# Shaping a minibinder against a bacterial GIY-YIG domain-containing protein

A surface that mixes greasy, polar and charged groups poses a twofold chemical problem. A binder must shield the nonpolar parts from water while replacing the hydrogen bonds lost by any polar group it buries. Here that surface belonged to a bacterial GIY-YIG domain-containing protein, and the binder was a 92-residue miniprotein. Nothing was made or measured, and every structure and outcome below was computed.

Target sequence: MSYKLNFDKPLEFKPQYFKGLSGVVGIYFIFMKKKKVTYPFRDSKLIYIGMSEKKTNSIASRLSDHYNGKSSNLGLQNYQKITDLMFTYLNFSIIQSIWKYRIEDFESYLLLDFVREFGVYPICNNKTGFPELGEGYEGIVTVDWNYFN

Starting binder: DDDDDFFFDDDDDDDDEIYIKLEQAVQKILSESHDEEEKKIALLLYQWLRDLRENSKDAEDFLIRLEINFGQFSINPALDDIFKEIIKAAQN

Predicted complex (target, then binder):
């Protein structure tokens, strides 16, 4: 049986919205508020899929580092300069109710599904090639990529 | 059942009453349930609530963090049902 991932209402990519995610482990999605990237198969506002696997380097910490230009992600820094960004997230403590594998496997699954749908990795992930995915992950989760239209 | 209609009406920011009521509601399910799946879900919620409170500065911060995560439970209908049950119990 496939579980459908639904995303919460988008949040502005600003520090006041990062605070509530301190100590939260999971996957976060950074996207443009009004603009889209033309990917090979389909357009999307989504520009970055990130992961936090440690409470001490939580989603809040990761988002704050990107926002303040303290990450090594030049693409995100430059997009932030030219357009308003939004974010959403998936709390892995909750995702674990339906995903029995590691968070790294979940990130790889999401990246693989994005590549299958759009033709390449999100533009700010700075990755090439096919994501590696172990056996047995297929069909567990259906992702609603339309959220980022 | 709409997450837009959910509000805590507790104006006292330093009161852990809501967390305590949520924890008690989950513990009651754990002690009384005869359904193994329901018990697994209750244990997950217990651990999640405890972690959420431990990462919060105070009761007000806990409530803000709790509300931010309401939509996250929709991925698992059984979890969502039990979560809504414990939220309703805590609003008394």
């Amino acid at each position: 049986m496939s579980y459908k991932l639904n995303f919460d209402k988008p949040l502005e990519f600003k520090p006041q919205y990062f605070k509530g995610l301190s100590g939260v482990v999971g996957i976060y999605f950074i996207f443009m508020k009004k603009k889209k990237v033309t990917y090979p198969f389909r357009d999307s506002k989504l520009i970055y899929i990130g992961m936090s696997e440690k409470k001490t380097n939580s989603i809040a910490s990761r988002l704050s580092d990107h926002y303040n230009g303290k990450s090594s992600n030049l693409g995100l820094q430059n997009y932030q300069k030219i357009t308003d960004l939004m974010f959403t997230y998936l709390n892995f403590s909750i995702i674990q109710s339906i995903w029995k594998y590691r968070i790294e496997d979940f990130e790889s699954y999401l990246l693989l599904d994005f590549v299958r749908e759009f033709g390449v990795y999100p533009i700010c992930n700075n990755k090439t090639g096919f994501p590696e995915l172990g056996e047995g992950y297929e069909g567990i989760v259906t992702v609603d990529w339309n959220y980022f239209n | 059942d709409d997450d837009d209609d959910f509000f805590f009406d507790d104006d006292d920011d330093d009161d852990d009453e809501i967390y305590i009521k949520l924890e008690q509601a989950v513990q009651k399910i754990l002690s009384e349930s005869h359904d193994e799946e329901e018990k697994k879900i209750a244990l997950l919620l217990y651990q999640w609530l405890r972690d959420l409170r431990e990462n919060s500065k105070d009761a007000e911060d806990f409530l803000i963090r709790l509300e931010i995560n309401f939509g996250q439970f929709s991925i698992n209908p059984a979890l969502d049902d039990i979560f809504k049950e414990i939220i309703k119990a805590a609003q008394n």

Each candidate was built from, and compared with, the best design so far, called the working design. This was initially the starting binder, which had no reliable placement on the target. Mutations always refer to the binder.

## Isoleucine 75 to methionine

Changing isoleucine 75 to methionine, in helix 3, gave weaker predicted binding than the working design. Methionine is similarly greasy but unbranched and more flexible. Neither version docked reliably, so no contact could explain the loss, and the mutation was dropped.

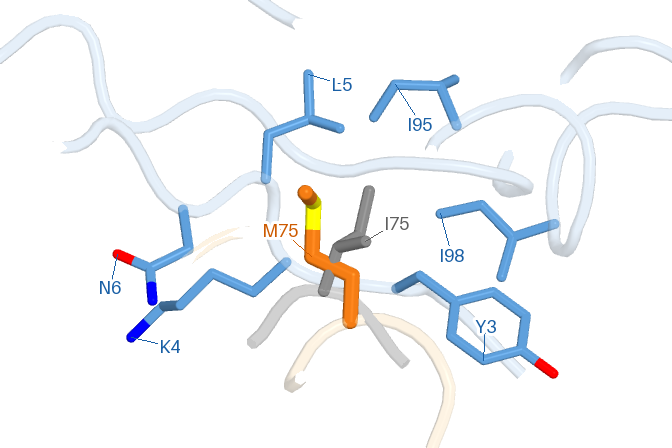
Isoleucine 75 to methionine near target Leu5, Ile95 and Ile98, with the old side chain gray, the new one orange and target residues blue. Here and below, any dashes link polar atoms that lie close in one sampled model; the discussion ignores those that don't recur across predictions.

## Isoleucine 75 to arginine

With isoleucine 75 changed to arginine, the modelled grip on the target was looser than before. A long, positively charged side chain had replaced a compact hydrocarbon, and the binder's position remained uncertain. Ile75 stayed.

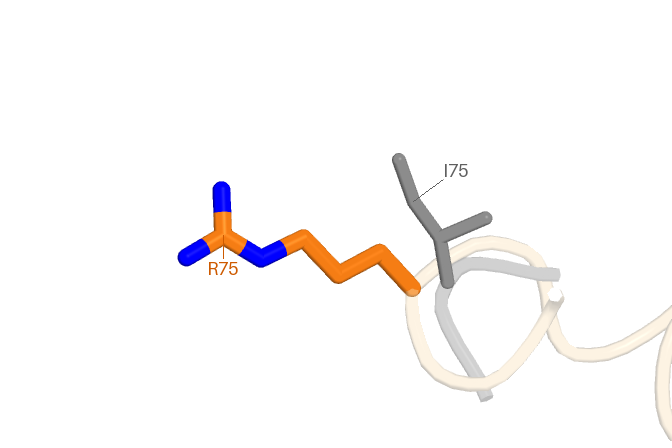
Isoleucine 75 to arginine, with the old binder laid onto the new pose and no target residue close enough to draw.

## Isoleucine 75 to glutamate

The isoleucine 75 to glutamate candidate was predicted to bind less tightly than the working design. Negative charge, like positive, produced no trustworthy interface to interpret, and the candidate was set aside.

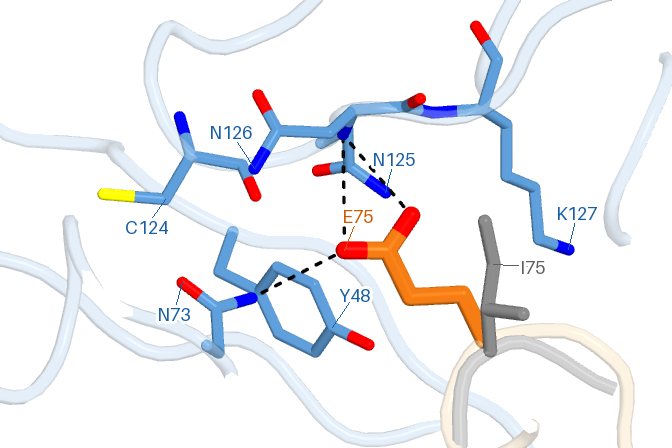
Isoleucine 75 to glutamate near target Tyr48, Asn73 and Cys124 to Lys127, with the old binder laid onto the new pose.

## Leucine 44 to alanine and isoleucine 75 to leucine

Pairing leucine 44 to alanine with isoleucine 75 to leucine was expected to cost affinity. One mutation trimmed nonpolar bulk from helix 2, and the other moved a branch point in helix 3. Docking stayed unresolved, and neither was kept.

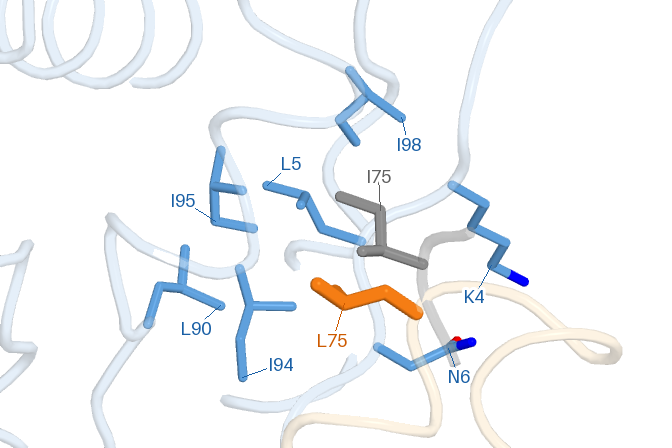
Isoleucine 75 to leucine near target Leu5, Ile94, Ile95 and Ile98.

## Phenylalanine 73 to tryptophan

After changing phenylalanine 73 to tryptophan, computed recognition of the target was poorer than in the working design. The larger ring on helix 3 brought no settled binding mode, leaving the cause unclear. Phe73 remained.

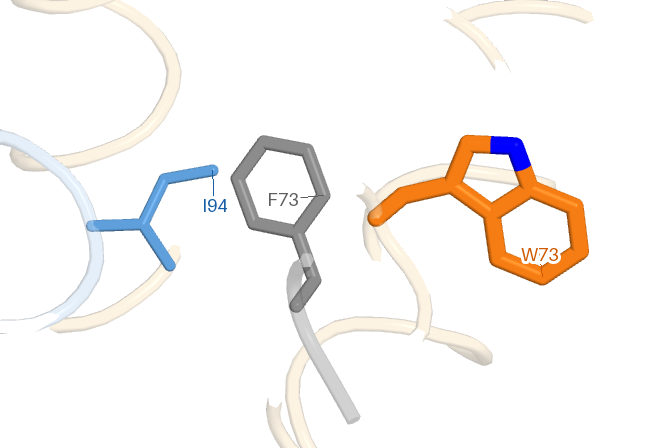
Phenylalanine 73 to tryptophan beside target Ile94.

## Leucine 44 to glutamate and glycine 71 to arginine

Leucine 44 to glutamate with glycine 71 to arginine gave weaker predicted binding. This put a negative charge on helix 2 and a positive one on helix 3, but neither could be assigned a dependable partner on the target. Both were discarded.

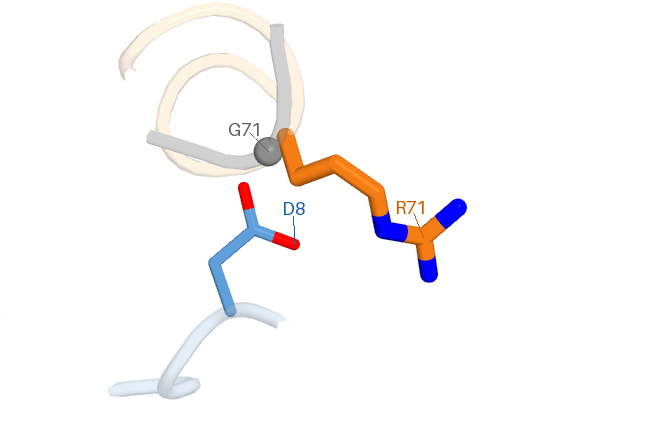
Glycine 71 to arginine beside target Asp8.

## Arginine 65 to leucine and isoleucine 75 to leucine

With arginine 65 and isoleucine 75 both changed to leucine, the predicted grip was looser than before. Helix 3 lost a charged hydrogen-bond donor and became greasier, still without a credible placement. The starting binder remained the working design.

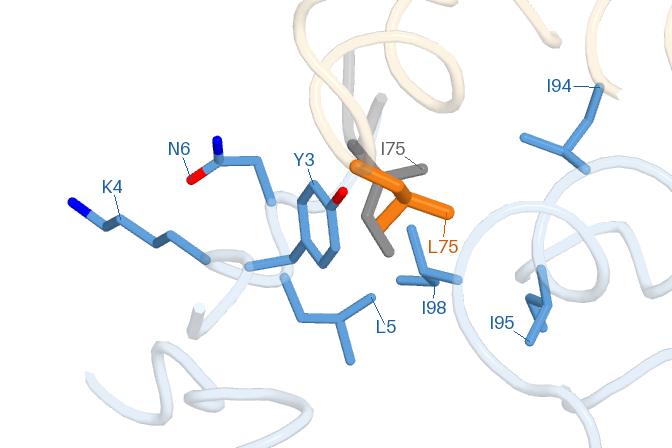
Isoleucine 75 to leucine near target Tyr3, Leu5, Ile94 and Ile98.

## Tryptophan 48 to phenylalanine and asparagine 69 to histidine

The candidate combining tryptophan 48 to phenylalanine with asparagine 69 to histidine was predicted to bind far more tightly than the working design. A well-defined interface appeared. Phe48, on helix 2, rested against target Ile94. His69, on helix 3, hydrogen-bonded to target Tyr89 and Asn91 and pressed against both, as well as Ile94.

Histidine offers a flat ring with polar nitrogens, which plausibly suited this meeting of polar and greasy groups. The two mutations' contributions could not be separated, and both entered the working design.

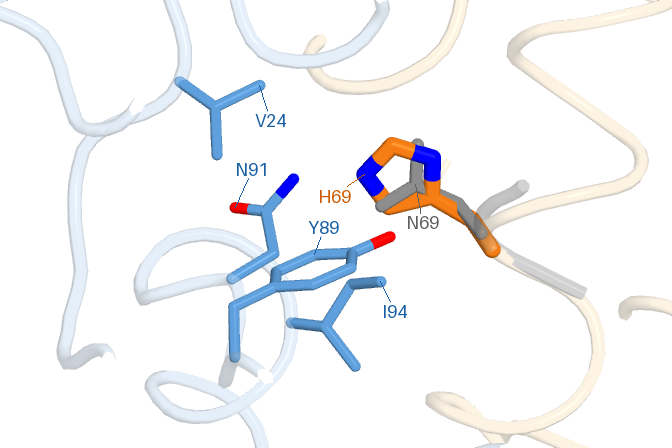
Asparagine 69 to histidine near target Tyr89, Asn91 and Ile94.

## Glycine 71 to lysine and isoleucine 75 to tyrosine

Glycine 71 to lysine with isoleucine 75 to tyrosine brought a large predicted loss of affinity. On helix 3, Gly71 had only grazed target Asp8, while Ile75 had nestled against target Leu5, Ile95 and Ile98. The candidate no longer docked reliably. Tyrosine may have been too bulky for that aliphatic patch, though lysine could also have been responsible. Neither was kept.

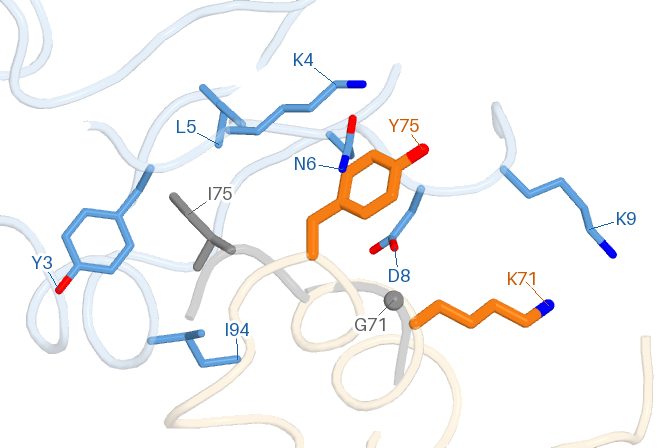
Isoleucine 75 to tyrosine and glycine 71 to lysine near target Leu5, Asn6, Asp8 and Ile94, with the variant laid onto the earlier design's pose.

## Isoleucine 68 to methionine

With isoleucine 68 changed to methionine, modelled recognition was greatly improved over the working design. Ile68, on helix 3, had leaned on target Tyr89. Met68 instead reached Leu21 in a target loop and hydrogen-bonded to Tyr89 through its own backbone. The longer, unbranched side chain probably found nonpolar surface that isoleucine could not reach. Met68 was carried forward.

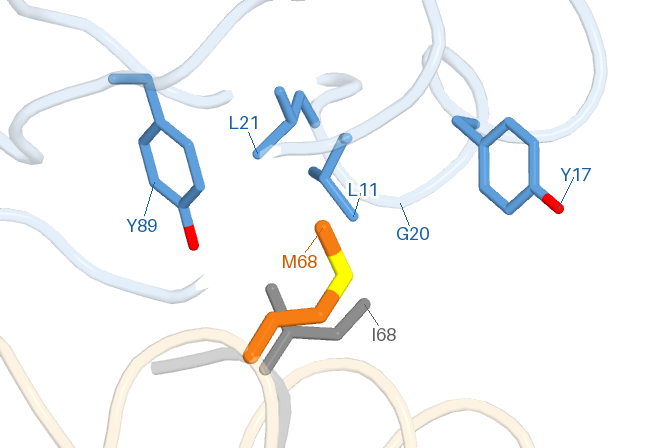
Isoleucine 68 to methionine near target Gly20, Leu21 and Tyr89.

## Lysine 40 to arginine and phenylalanine 73 to leucine

Lysine 40 to arginine with phenylalanine 73 to leucine gave stronger predicted binding. Lys40, on helix 2, had lacked a steady partner, whereas Arg40 hydrogen-bonded to the backbone of target Ser97, despite lying near the like charge of target Lys100. Leu73 preserved phenylalanine's contact with target Ile94.

The binder's backbone also gained hydrogen bonds, from Phe70 and Gln72 to target Asp8 and from Gly71 to target Asn6, while binder Asn76 lost one to Ser97. The smaller leucine may have let helix 3 settle closer, but neither mutation was tried alone. Both joined the working design.

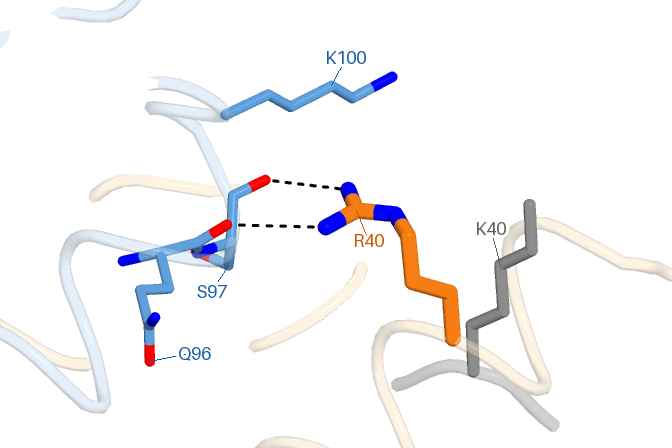
Lysine 40 to arginine near target Gln96, Ser97 and Lys100.

## Histidine 69 to asparagine and proline 77 to methionine

With histidine 69 changed to asparagine and proline 77 to methionine, the computed grip was far looser than before. Asn69 kept the hydrogen bond to target Asn91 and the contact with Ile94, but lost Tyr89. On helix 4, Met77 gave up proline's packing against target Tyr3.

The three recently gained backbone hydrogen bonds also vanished. New contacts from binder Asn55 to target Gly23 and binder Gln72 to target Tyr89 evidently did not compensate. Either ring may have helped seat the binder, and both were retained.

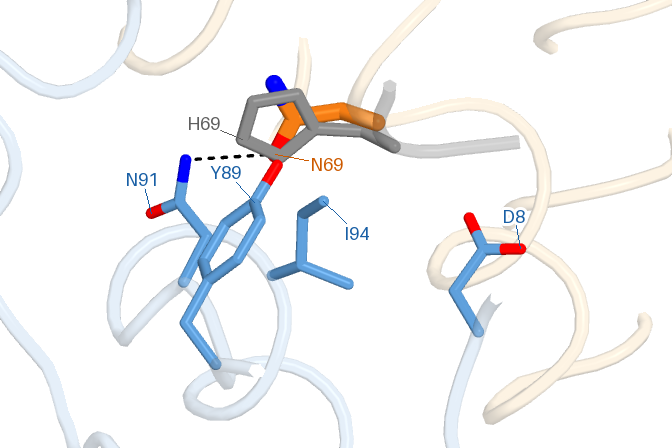
Histidine 69 to asparagine near target Tyr89, Asn91 and Ile94.

## Glutamine 72 to asparagine

On its own, glutamine 72 to asparagine was predicted to leave the binder holding far less tightly. From helix 3, Gln72 had hydrogen-bonded to target Asp8 and the backbone of target Tyr89 and Asn91, while lying against Leu90 and Ile94. Asn72 made no lasting contact.

The binder shifted, losing its Leu44 contact with target Gln96 and its hydrogen bonds from His69 to target Tyr89 and Gly71 to target Asn6. One methylene shorter, the amide apparently could not reach its partners. Gln72 stayed.

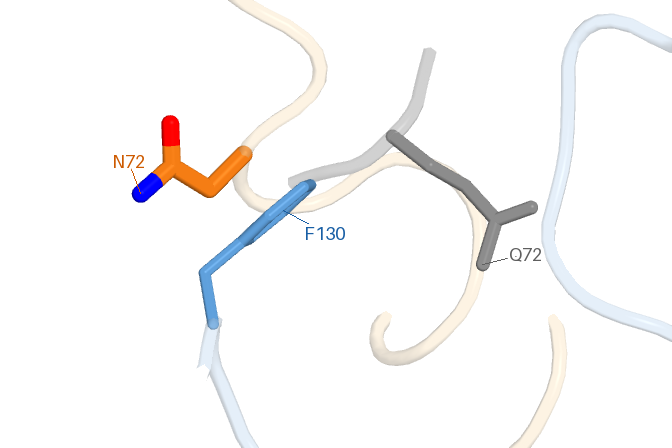
Glutamine 72 to asparagine near target Phe130, with the old binder laid onto the new pose.

## Asparagine 55 to aspartate and glycine 71 to methionine

The candidate carrying asparagine 55 to aspartate and glycine 71 to methionine was expected to keep roughly the same affinity. On helix 2, binder Asn55 had only brushed target Ser22 and Gly23. Asp55 formed a salt bridge with target Lys55, but binder Asp51 lost its bridge to that lysine. Met71 added packing against target Asp8 and kept the backbone hydrogen bond there, but lost the one to Asn6. The trades seemed to cancel, and the working design was unchanged.

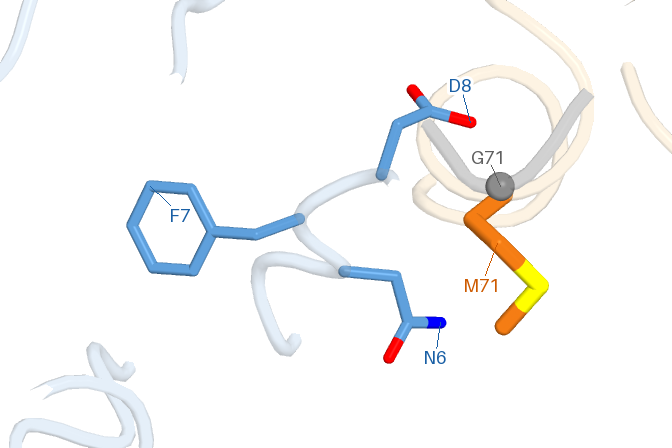
Glycine 71 to methionine near target Asn6, Phe7 and Asp8.

## Glutamate 37 to leucine and glutamine 72 to proline

With glutamate 37 changed to leucine and glutamine 72 to proline, predicted recognition was far poorer, and the binder lost its defined placement. Glu37, on helix 2, had held no steady target contact, making position 72 the likelier cause. Proline lacks both glutamine's side-chain amide and a backbone NH, and can distort a helix. Both mutations were dropped.

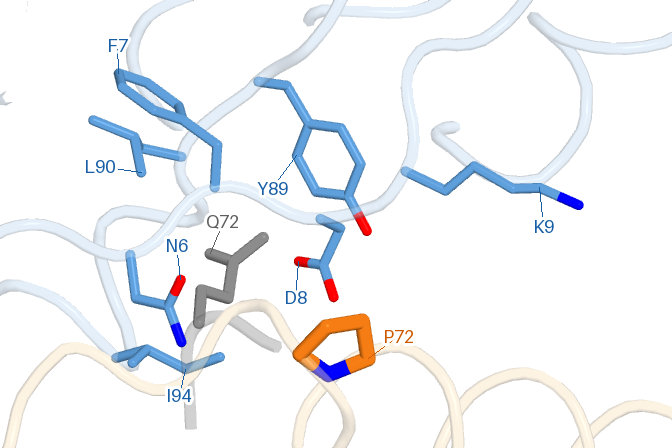
Glutamine 72 to proline near target Asp8, Tyr89, Leu90 and Ile94, with the variant laid onto the earlier design's pose.

## Phenylalanine 48 to aspartate and glutamine 72 to glutamate

Phenylalanine 48 to aspartate with glutamine 72 to glutamate gave far weaker predicted binding, with no dependable docking. Aspartate replaced the ring that had covered target Ser93 and Ile94. Glutamate matched glutamine's length but lacked its hydrogen-bond donor and would bring negative charge toward target Asp8. Either could have caused the loss, and neither was kept.

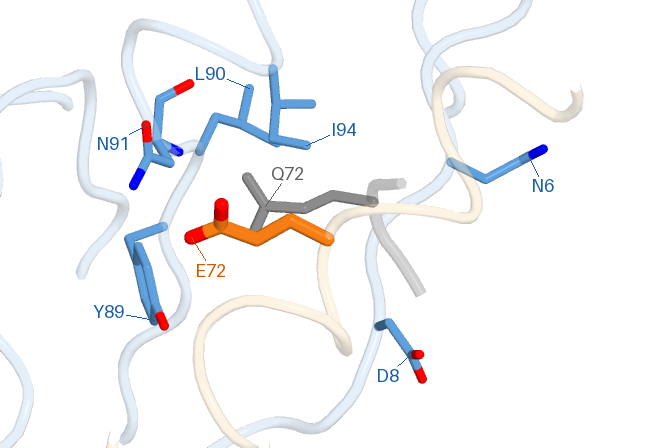
Glutamine 72 to glutamate near target Asp8, Tyr89, Asn91 and Ile94.

## The final design

The best design overall carried lysine 40 to arginine, tryptophan 48 to phenylalanine, isoleucine 68 to methionine, asparagine 69 to histidine and phenylalanine 73 to leucine. It had a confidently modelled interface and was predicted to bind far better than the starting binder.

Final binder: DDDDDFFFDDDDDDDDEIYIKLEQAVQKILSESHDEEEKRIALLLYQFLRDLRENSKDAEDFLIRLEMHFGQLSINPALDDIFKEIIKAAQN

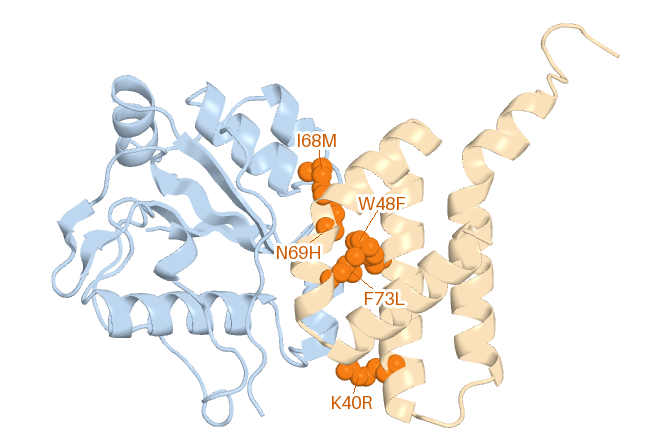
The whole final complex, with the target pale blue, the binder pale orange and side chains that differ from the start as orange spheres.

## What this target wants from a binder

The predictions favored an interface centered on helix 3, with the clearest evidence coming from single mutations. Position 72 needed glutamine's long, neutral amide to link target Asp8 with the backbone of Tyr89 and Asn91. Position 68 favored methionine's flexible, nonpolar reach toward target Gly20 and Leu21.

Other preferences rested on paired mutations or modelled contacts. These favored histidine at 69 against target Tyr89 and Asn91, and nonpolar Phe48 and Leu73 over target Ile94. Binder Ile75 covered target Leu5 and Ile98, and Pro77 covered target Tyr3. Polar support came from binder Arg40 to target Ser97, Arg65 to target Lys19 and Ser22, Asp51 to target Lys55, and the backbone of binder residues 70 to 72 to target Asn6 and Asp8.

The predictions argued against shortening Gln72 and, less directly, against proline or negative charge there, charge at 48, a bulky ring at 75, or removing the rings at 69 and 77 together. Added contacts that merely replaced existing ones brought no predicted gain.